# Fitting a nanobody to a DUF2200 domain-containing protein

A leucine on a helix of the target, a DUF2200 domain-containing protein, offers a nonpolar knob around which aromatic rings can gather. Lysines lie farther along the helix, and a methionine and an aspartate lie nearby. The binder is a 117-residue nanobody. All structures here are computed rather than measured, as is every verdict on whether a mutation strengthens, weakens or maintains binding.

Target sequence: MASASRRGPSGAPAHRPLNRASMDKKPRIFTMSFGSVYPLYVQKAAKKGRTKEEVDEIVAWLTGYSGAQLQRAIDAAVDFETFFAHAPRMNPNAGLITGVVCGVRVEDVADPLMQKIRYLDKLIDELAKGKKMASILRQ

Starting nanobody: EVQLVESGGGLVQPGGSLTLSCAASGFTFSDYNMAWYRQAPGKKRELVAYIFDDGDTYYMKSVKGRFTISRDNAKNSVYLQMNSLRAEDTAVYYCAALSYITIIDYWGQGTLVTVSS

Backbone model:
Amino acid sequence: MASASRRGPSGAPAHRPLNRASMDKKPRIFTMSFGSVYPLYVQKAAKKGRTKEEVDEIVAWLTGYSGAQLQRAIDAAVDFETFFAHAPRMNPNAGLITGVVCGVRVEDVADPLMQKIRYLDKLIDELAKGKKMASILRQ
Amino acid sequence: EVQLVESGGGLVQPGGSLTLSCAASGFTFSDYNMAWYRQAPGKKRELVAYIFDDGDTYYMKSVKGRFTISRDNAKNSVYLQMNSLRAEDTAVYYCAALSYITIIDYWGQGTLVTVSS
């Protein structure tokens, strides 16, 4: 569990870049490789006796990536933005994912991409806390 | 008021060693995971090593066995011991603080490591 305090340096004026509207400050995680985070999900689960296969099943349930599709995305170092934009099929039951991960209530996350990332975070957190797959994979 | 200050970068010969340090302030250090990232010219920033708030670690393949990440919660510091350095390790190294493995809350300014004879 991490602190929710985010009192970073304030900028003056607004912190948004002025060069183009499309260059609004994005969370760094959006442009970082999904494959740089995926091993950390696996390691978090493994520390609690859960398996890579269960992590992959969660990813497949949420995003439709499975087997070779997931591995290709990892090998190609696609960023999180691309990973979710190219998801074969976001699960229509993703909206049933509720609750808190690291001080963030996932159903309250406004940015759609950030919310998808937090959905995955929440499901992996549940796995690491010992929930059964049938409970994790919302119906 | 949050600060992550890296130090210890410099010029080193192949096969040499360096220790990077990152001093943190302005947040509850023990609640955060910490990581070192690096960015070589013309390349995207990549994860090098990660240390969870409970002390467990992860390393990218090319540095595993050569680099060691550690943390000292009493000193609000994270370290990267880099041994058996290679030319391909040349990069700006960034300290990062993460409230979760996908929530990068703070970055340091970076410290340059150059591995060259």

Numbering is sequential along each chain and follows no antibody scheme. Initially, the binder's CDR2 loop sets Tyr50, Phe52 and Tyr58 against the target's leucine, Leu40, and pairs Asp54 and Asp56 with target Lys47. Its CDR3 loop reaches across target Met32, Val37, Tyr41 and Asp121. Each trial modifies the best design so far, called the parent sequence, and is compared with it.

## Trial 1: Tyr58→Glu + Tyr100→Ser

Tyr58→Glu + Tyr100→Ser is predicted to diminish binding greatly. In the parent sequence, Tyr58 rests on target Pro39 and Leu40, while Tyr100 lies against target Lys44, Val101, Cys102 and Asp121, hydrogen-bonding to the aspartate's backbone. The variant cannot be placed reliably, so its contacts are unknown. Both mutations trade a broad ring for a smaller polar group, and either could be responsible.

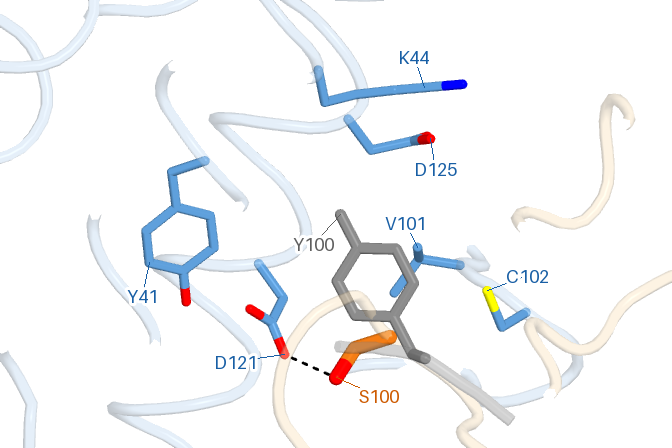
Binder Tyr100→Ser, with the old side chain gray, the new one orange and target residues, including Lys44, Cys102 and Asp121, blue. These views use one predicted model apiece and draw its polar contacts as dashes; some don't hold up in repeat predictions, and the text doesn't count them.

## Trial 2: Tyr58→Met + Ile101→Leu

The calculation strongly disfavors Tyr58→Met + Ile101→Leu. Binder Ile101 normally fits against target Val37, Leu40 and Tyr41, sharing the leucine with binder Tyr58. No dependable complex emerges for the variant. Since both replacements are hydrophobic, shape may matter as much as nonpolar character at one or both positions.

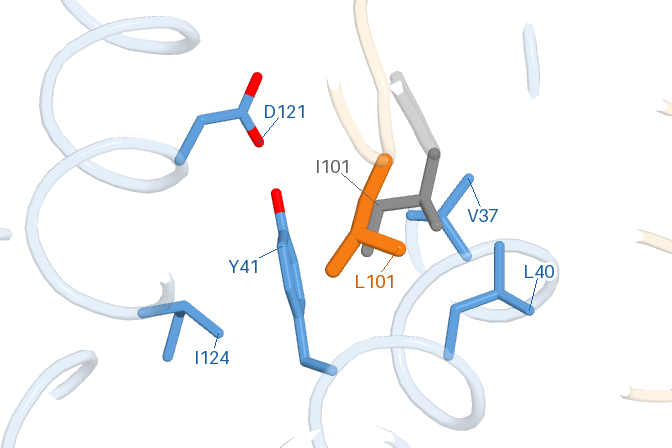
Binder Ile101→Leu beside target Val37, Leu40 and Tyr41.

## Trial 3: Asp54→Ile + Thr102→Val

With Asp54→Ile + Thr102→Val, the design is far inferior by the score, and its position on the target is uncertain. Isoleucine cannot reproduce the salt bridge from binder Asp54 to target Lys47. Valine resembles threonine in shape but lacks the hydroxyl of binder Thr102, a residue that hydrogen-bonds to target Arg118 and Asp121. Either polar loss could be costly.

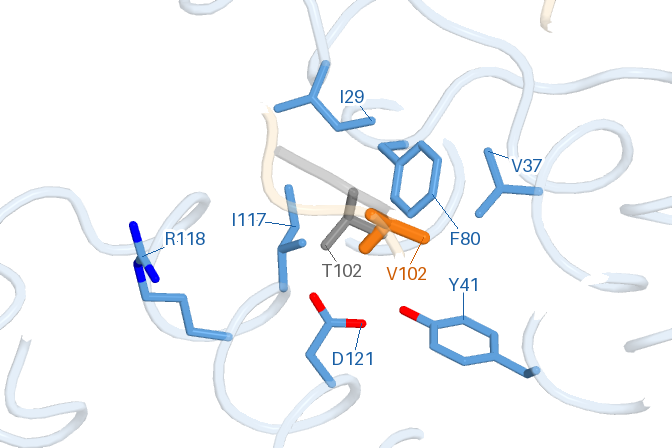
Binder Thr102→Val among target Ile29, Val37, Arg118 and Asp121.

## Trial 4: Phe29→Ser + Ile104→Trp

Phe29→Ser + Ile104→Trp is predicted to boost binding. Where binder Ile104 meets only target Met32, the larger tryptophan also reaches target Ile29. Binder position 29, in CDR1, has no persistent contact before or after. The nanobody shifts, bringing its framework Leu47 onto target Leu40 and drawing its Ile101 away from target Val37.

Fuller coverage of a nonpolar patch by the indole ring is a plausible explanation, although neither mutation is tested alone. Both pass into the parent sequence.

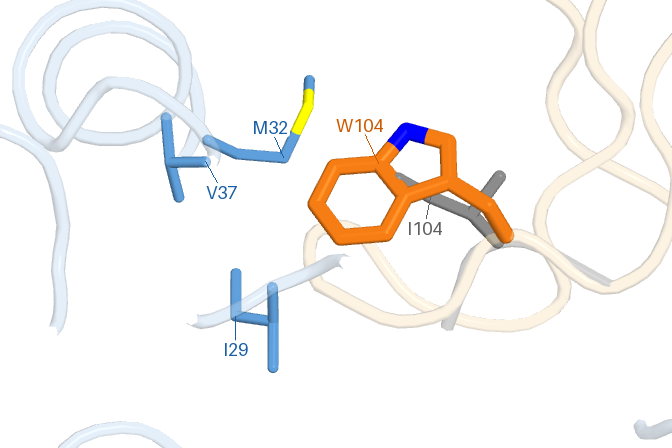
Binder Ile104→Trp near target Ile29, Met32 and Val37, with the old binder superimposed on the new pose.

## Trial 5: Ile101→Phe + Tyr106→Gln

Predicted binding falls sharply with Ile101→Phe + Tyr106→Gln. Binder Ile101 sits against target Leu40 and Tyr41, whereas binder Tyr106 only grazes target Arg16. The variant has no trustworthy placement. Together with the earlier leucine, this suggests a space suited to β-branched isoleucine, though each replacement comes with a second mutation.

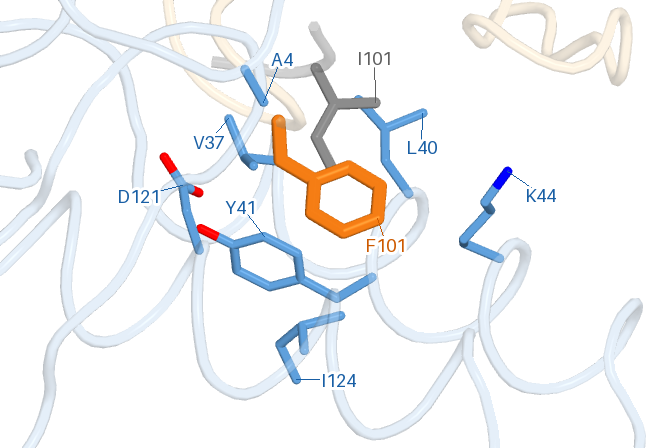
Binder Ile101→Phe with target Val37, Leu40, Tyr41 and Lys44.

## Trial 6: Gly26→Ile + Asp31→Tyr

The CDR1 pair Gly26→Ile + Asp31→Tyr is heavily disfavored by the calculation. Neither original residue holds a lasting contact, nor does the new isoleucine. Binder Tyr31 reaches target Gly8, but the nanobody moves and its Thr102 leaves target Val37. These modest changes hardly explain so large a penalty; replacing a flexible glycine may strain the loop.

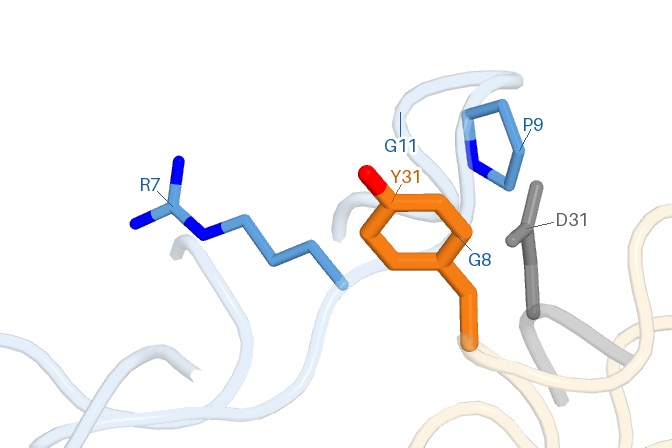
Binder Asp31→Tyr near target Arg7, Gly8 and Pro9.

## Trial 7: Phe52→Met + Ser99→Thr

Phe52→Met + Ser99→Thr proves much inferior by the score. The ring of binder Phe52 lies on target Leu40 and Gln43, while binder Ser99 has no regular partner. The variant's arrangement is unresolved. Flexible methionine may be a poor substitute for a flat, rigid ring, or threonine's extra methyl may disturb CDR3.

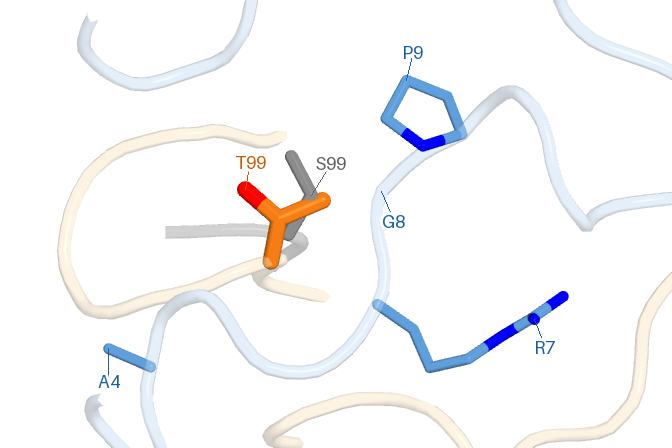
Binder Ser99→Thr near target Arg7, Gly8 and Pro9, with the variant overlaid on the earlier pose.

## Trial 8: Tyr58→Ile + Asp105→Glu

Together, Tyr58→Ile + Asp105→Glu are predicted to diminish binding severely, and they yield no credible complex. Binder Asp105 has no stable target contact, and glutamate preserves its charge. Suspicion therefore leans toward binder position 58, where isoleucine may be too compact to span target Pro39 and Leu40 as tyrosine does.

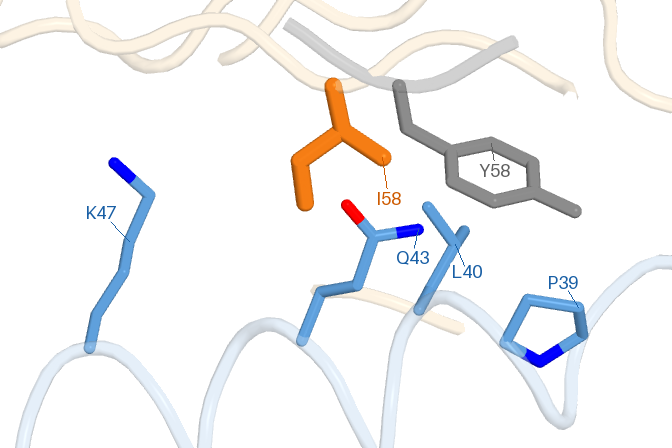
Binder Tyr58→Ile beside target Pro39, Leu40 and Gln43.

## Trial 9: Phe52→Asp + Thr102→Trp

Phe52→Asp + Thr102→Trp is strongly disfavored by the calculation. With no reliable model of the variant, only the old contacts offer clues. Aspartate would put a charge where binder Phe52 covers target Leu40. Tryptophan would probably crowd the space among target Ile29, Val37 and Asp121, sacrificing the threonine's hydrogen bond to that aspartate.

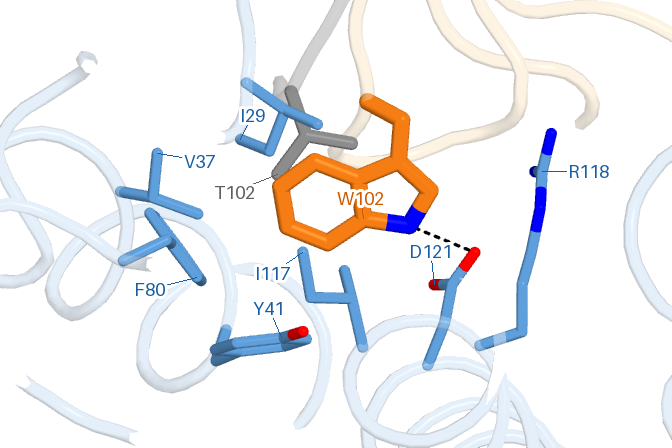
Binder Thr102→Trp among target Ile29, Val37, Tyr41 and Asp121.

## Trial 10: Asn33→Leu + Asp105→Trp

The variant Asn33→Leu + Asp105→Trp is far inferior to the parent sequence by the score and finds no convincing orientation. Neither original binder residue consistently touches the target, so contacts do not explain the result. Hydrophobic replacements at these polar positions might alter the conformation of the loops.

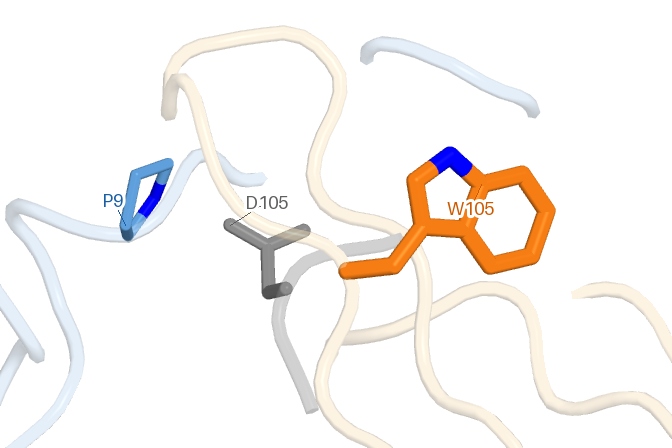
Binder Asp105→Trp near target Pro9, with the variant superimposed on the earlier pose.

## Trial 11: Tyr50→Trp + Thr102→Phe

Tyr50→Trp + Thr102→Phe is expected to diminish binding substantially. Binder Tyr50 already meets target Leu40, and binder Thr102 is tucked against target Ile29, Val37 and Asp121. The new contacts cannot be established, but both mutations add bulk. Valine, tryptophan and phenylalanine at binder position 102 all lack a hydroxyl, which may be their shared weakness.

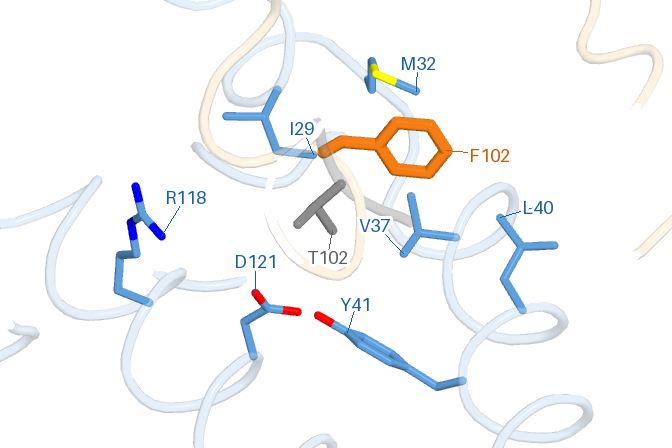
Binder Thr102→Phe with target Ile29, Val37, Tyr41 and Asp121.

## Trial 12: Asp31→Tyr + Ser99→Tyr

Asp31→Tyr + Ser99→Tyr is inferior by the score. Both binder positions previously lacked steady contacts. Now Tyr31 brushes target Gly8, and Tyr99 lies against target Pro9, Ala12, Arg16 and Cys102. As the binder shifts, its Ile101 regains target Val37 and its Tyr100 loses target Val101. Most of the added contact involves the target's N-terminal stretch, whose sequence looks flexible and may offer little reward for packing.

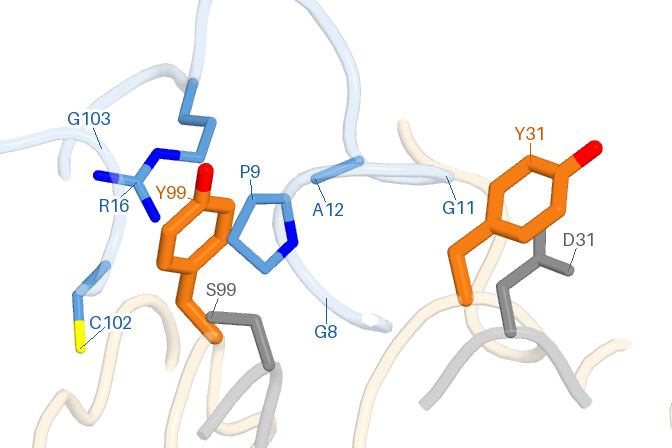
Binder Asp31→Tyr + Ser99→Tyr near target Gly8, Pro9, Ala12, Arg16 and Cys102.

## Trial 13: Asp54→Gln + Asp56→Trp

For Asp54→Gln + Asp56→Trp, the calculation predicts greatly diminished binding. Both binder aspartates form salt bridges with target Lys47, and Asp56 also hydrogen-bonds to target Gln43. In the shifted complex, binder Gln54 has no lasting partner, while Trp56 lies along target Gln43, Lys44 and Lys47. The added packing apparently cannot replace charge pairing on this basic end of the helix.

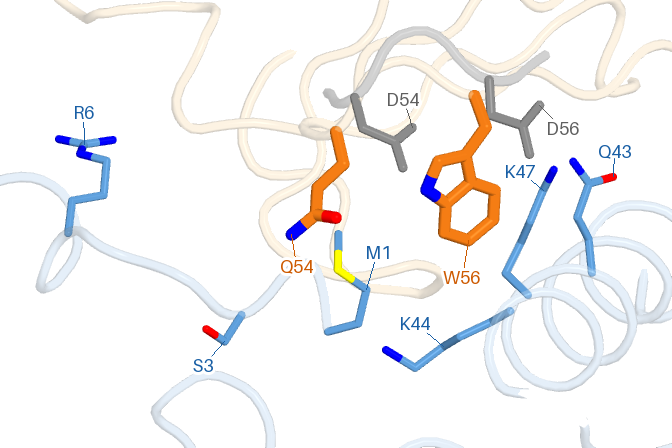
Binder Asp54→Gln + Asp56→Trp beside target Gln43, Lys44 and Lys47.

## Trial 14: Asn33→Asp + Tyr100→Asn

Asn33→Asp + Tyr100→Asn is favored by the calculation. Binder Asn100 retains only target Cys102, giving up the tyrosine's contacts with target Lys44, Val101 and Asp121, including the backbone hydrogen bond. Binder position 33 still has no steady partner. The nanobody resettles: its Phe52 gains target Lys47, and its Ile101 takes over target Val37 from its Thr102.

The contacts alone do not explain the gain. A smaller residue may let its neighbors seat better, or the added negative charge may complement the target's lysines at a distance. Both mutations join the parent sequence.

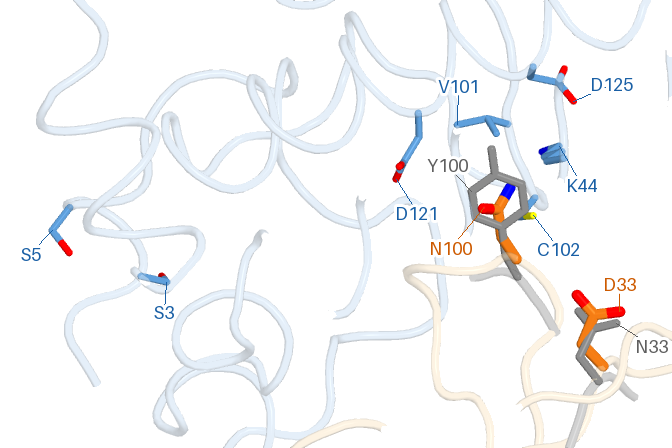
Binder Asn33→Asp + Tyr100→Asn with target Lys44, Val101, Cys102 and Asp121.

## Trial 15: Tyr58→Glu + Asn100→Ser

Tyr58→Glu + Asn100→Ser leaves the design far inferior by the score, with no well-defined complex. Serine might shorten the binder's reach toward target Cys102, while glutamate would present a charge to nonpolar target Pro39 and Leu40. The same replacement residues fared similarly in trial 1, so the intervening mutations do not rescue them.

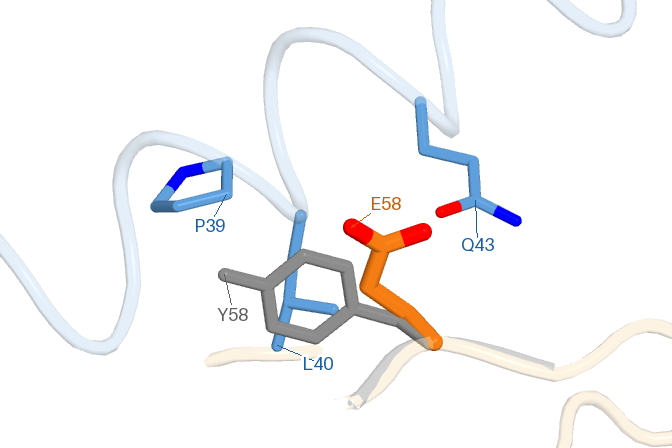
Binder Tyr58→Glu near target Pro39, Leu40 and Gln43, with the variant overlaid on the earlier pose.

## Trial 16: Asp53→Ser + Tyr58→Glu

Asp53→Ser + Tyr58→Glu is heavily disfavored by the calculation, and its geometry remains uncertain. Binder Asp53 has no persistent target contact, and the pair preserves net charge. Seeing this outcome with a different companion strengthens the inference that removing the binder's ring from target Pro39 and Leu40 is costly.

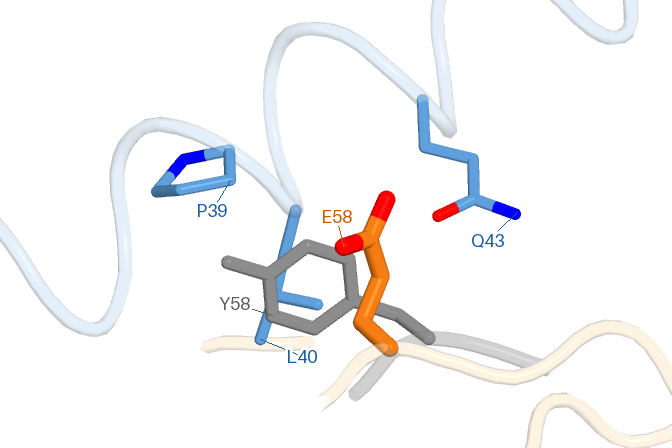
Binder Tyr58→Glu beside target Pro39, Leu40 and Gln43.

## Trial 17: Asp56→Met + Tyr58→Glu

Asp56→Met + Tyr58→Glu is predicted to diminish binding sharply. Binder Glu58 still touches target Pro39 and Leu40 and adds a hydrogen bond to target Gln43. However, the binder shifts, and the backbone hydrogen bond between its Thr57 and that glutamine disappears. Binder Met56 touches target Lys47 but cannot form the aspartate's salt bridge. The new hydrogen bond seems poor compensation for these losses.

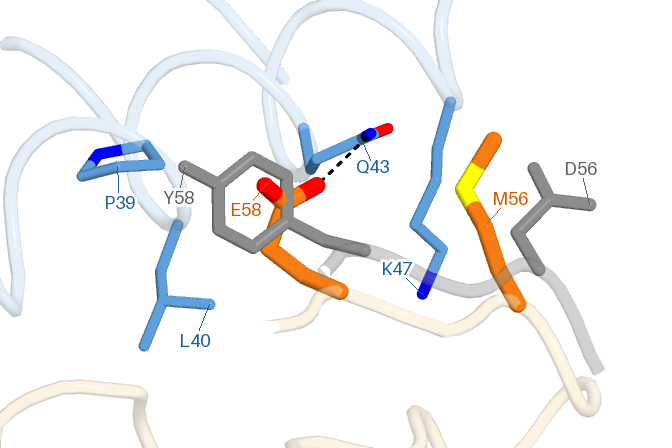
Binder Asp56→Met + Tyr58→Glu with target Pro39, Leu40, Gln43 and Lys47.

## Trial 18: Tyr50→Leu + Asp56→Trp

Tyr50→Leu + Asp56→Trp is inferior by a wide margin in the score and cannot be positioned with confidence. The binder loses an aromatic ring beside target Leu40 and a carboxylate paired with target Lys47. Every variant lacking binder Asp56 fares poorly, consistent with a role for its charge.

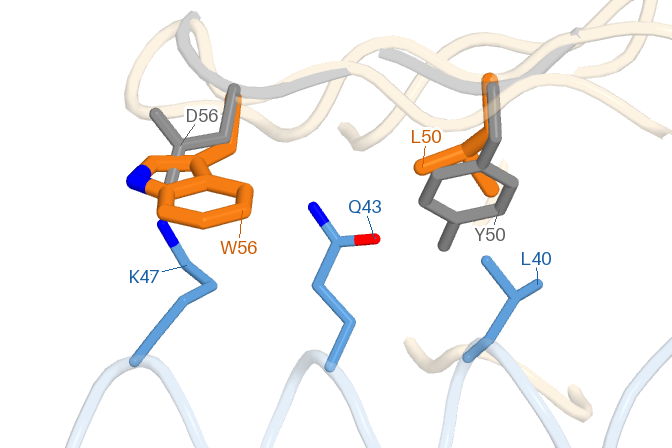
Binder Tyr50→Leu + Asp56→Trp near target Leu40, Gln43 and Lys47, with the variant superimposed on the earlier pose.

## Phe29→Ser + Asn33→Asp + Tyr100→Asn + Ile104→Trp

The best design overall comes from trial 14 and includes the mutations of trial 4. It is far superior to the starting nanobody by the score, and its interface is predicted with confidence.

Final nanobody: EVQLVESGGGLVQPGGSLTLSCAASGFTSSDYDMAWYRQAPGKKRELVAYIFDDGDTYYMKSVKGRFTISRDNAKNSVYLQMNSLRAEDTAVYYCAALSNITIWDYWGQGTLVTVSS

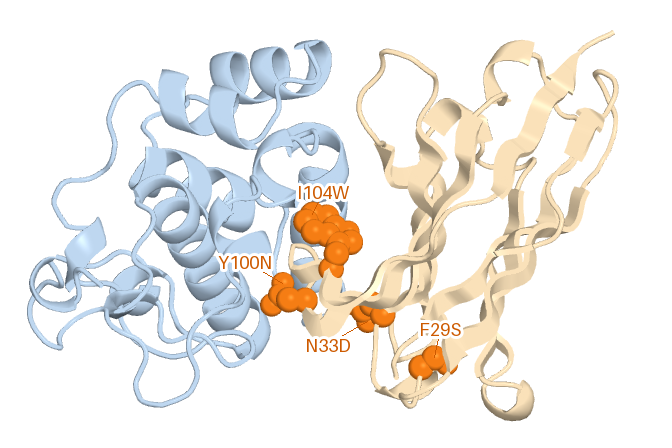
The whole final complex, with the target pale blue, the binder pale orange and side chains that differ from the start as orange spheres.

## What this target wants from a binder

The predictions favor an aromatic collar around target Leu40, formed by binder Tyr50, Phe52 and Tyr58 and supported by framework Leu47. Beside it, they favor acidic side chains at binder positions 54 and 56 for target Lys47, with a backbone hydrogen bond linking binder Thr57 to target Gln43.

In CDR3, the preferred size varies by position. Binder Ile101 suits target Val37, Leu40 and Tyr41. Small, hydroxyl-bearing Thr102 hydrogen-bonds to target Asp121, and binder Ile103 rests on target Cys102 and Arg118. Binder position 104 accommodates a large tryptophan across target Arg28, Ile29 and Met32, a patch also touched by framework Tyr37 and Trp107. Binder position 100 needs no ring, at least when Asn100 accompanies Asp33.

Because the mutations come in pairs, each individual preference remains an inference. Taken together, the predictions argue against removing the CDR2 rings, neutralizing the aspartates that face target Lys47, reshaping binder Ile101, making binder position 102 bulky or nonpolar, and adding aromatic groups that reach toward the target's N-terminal stretch.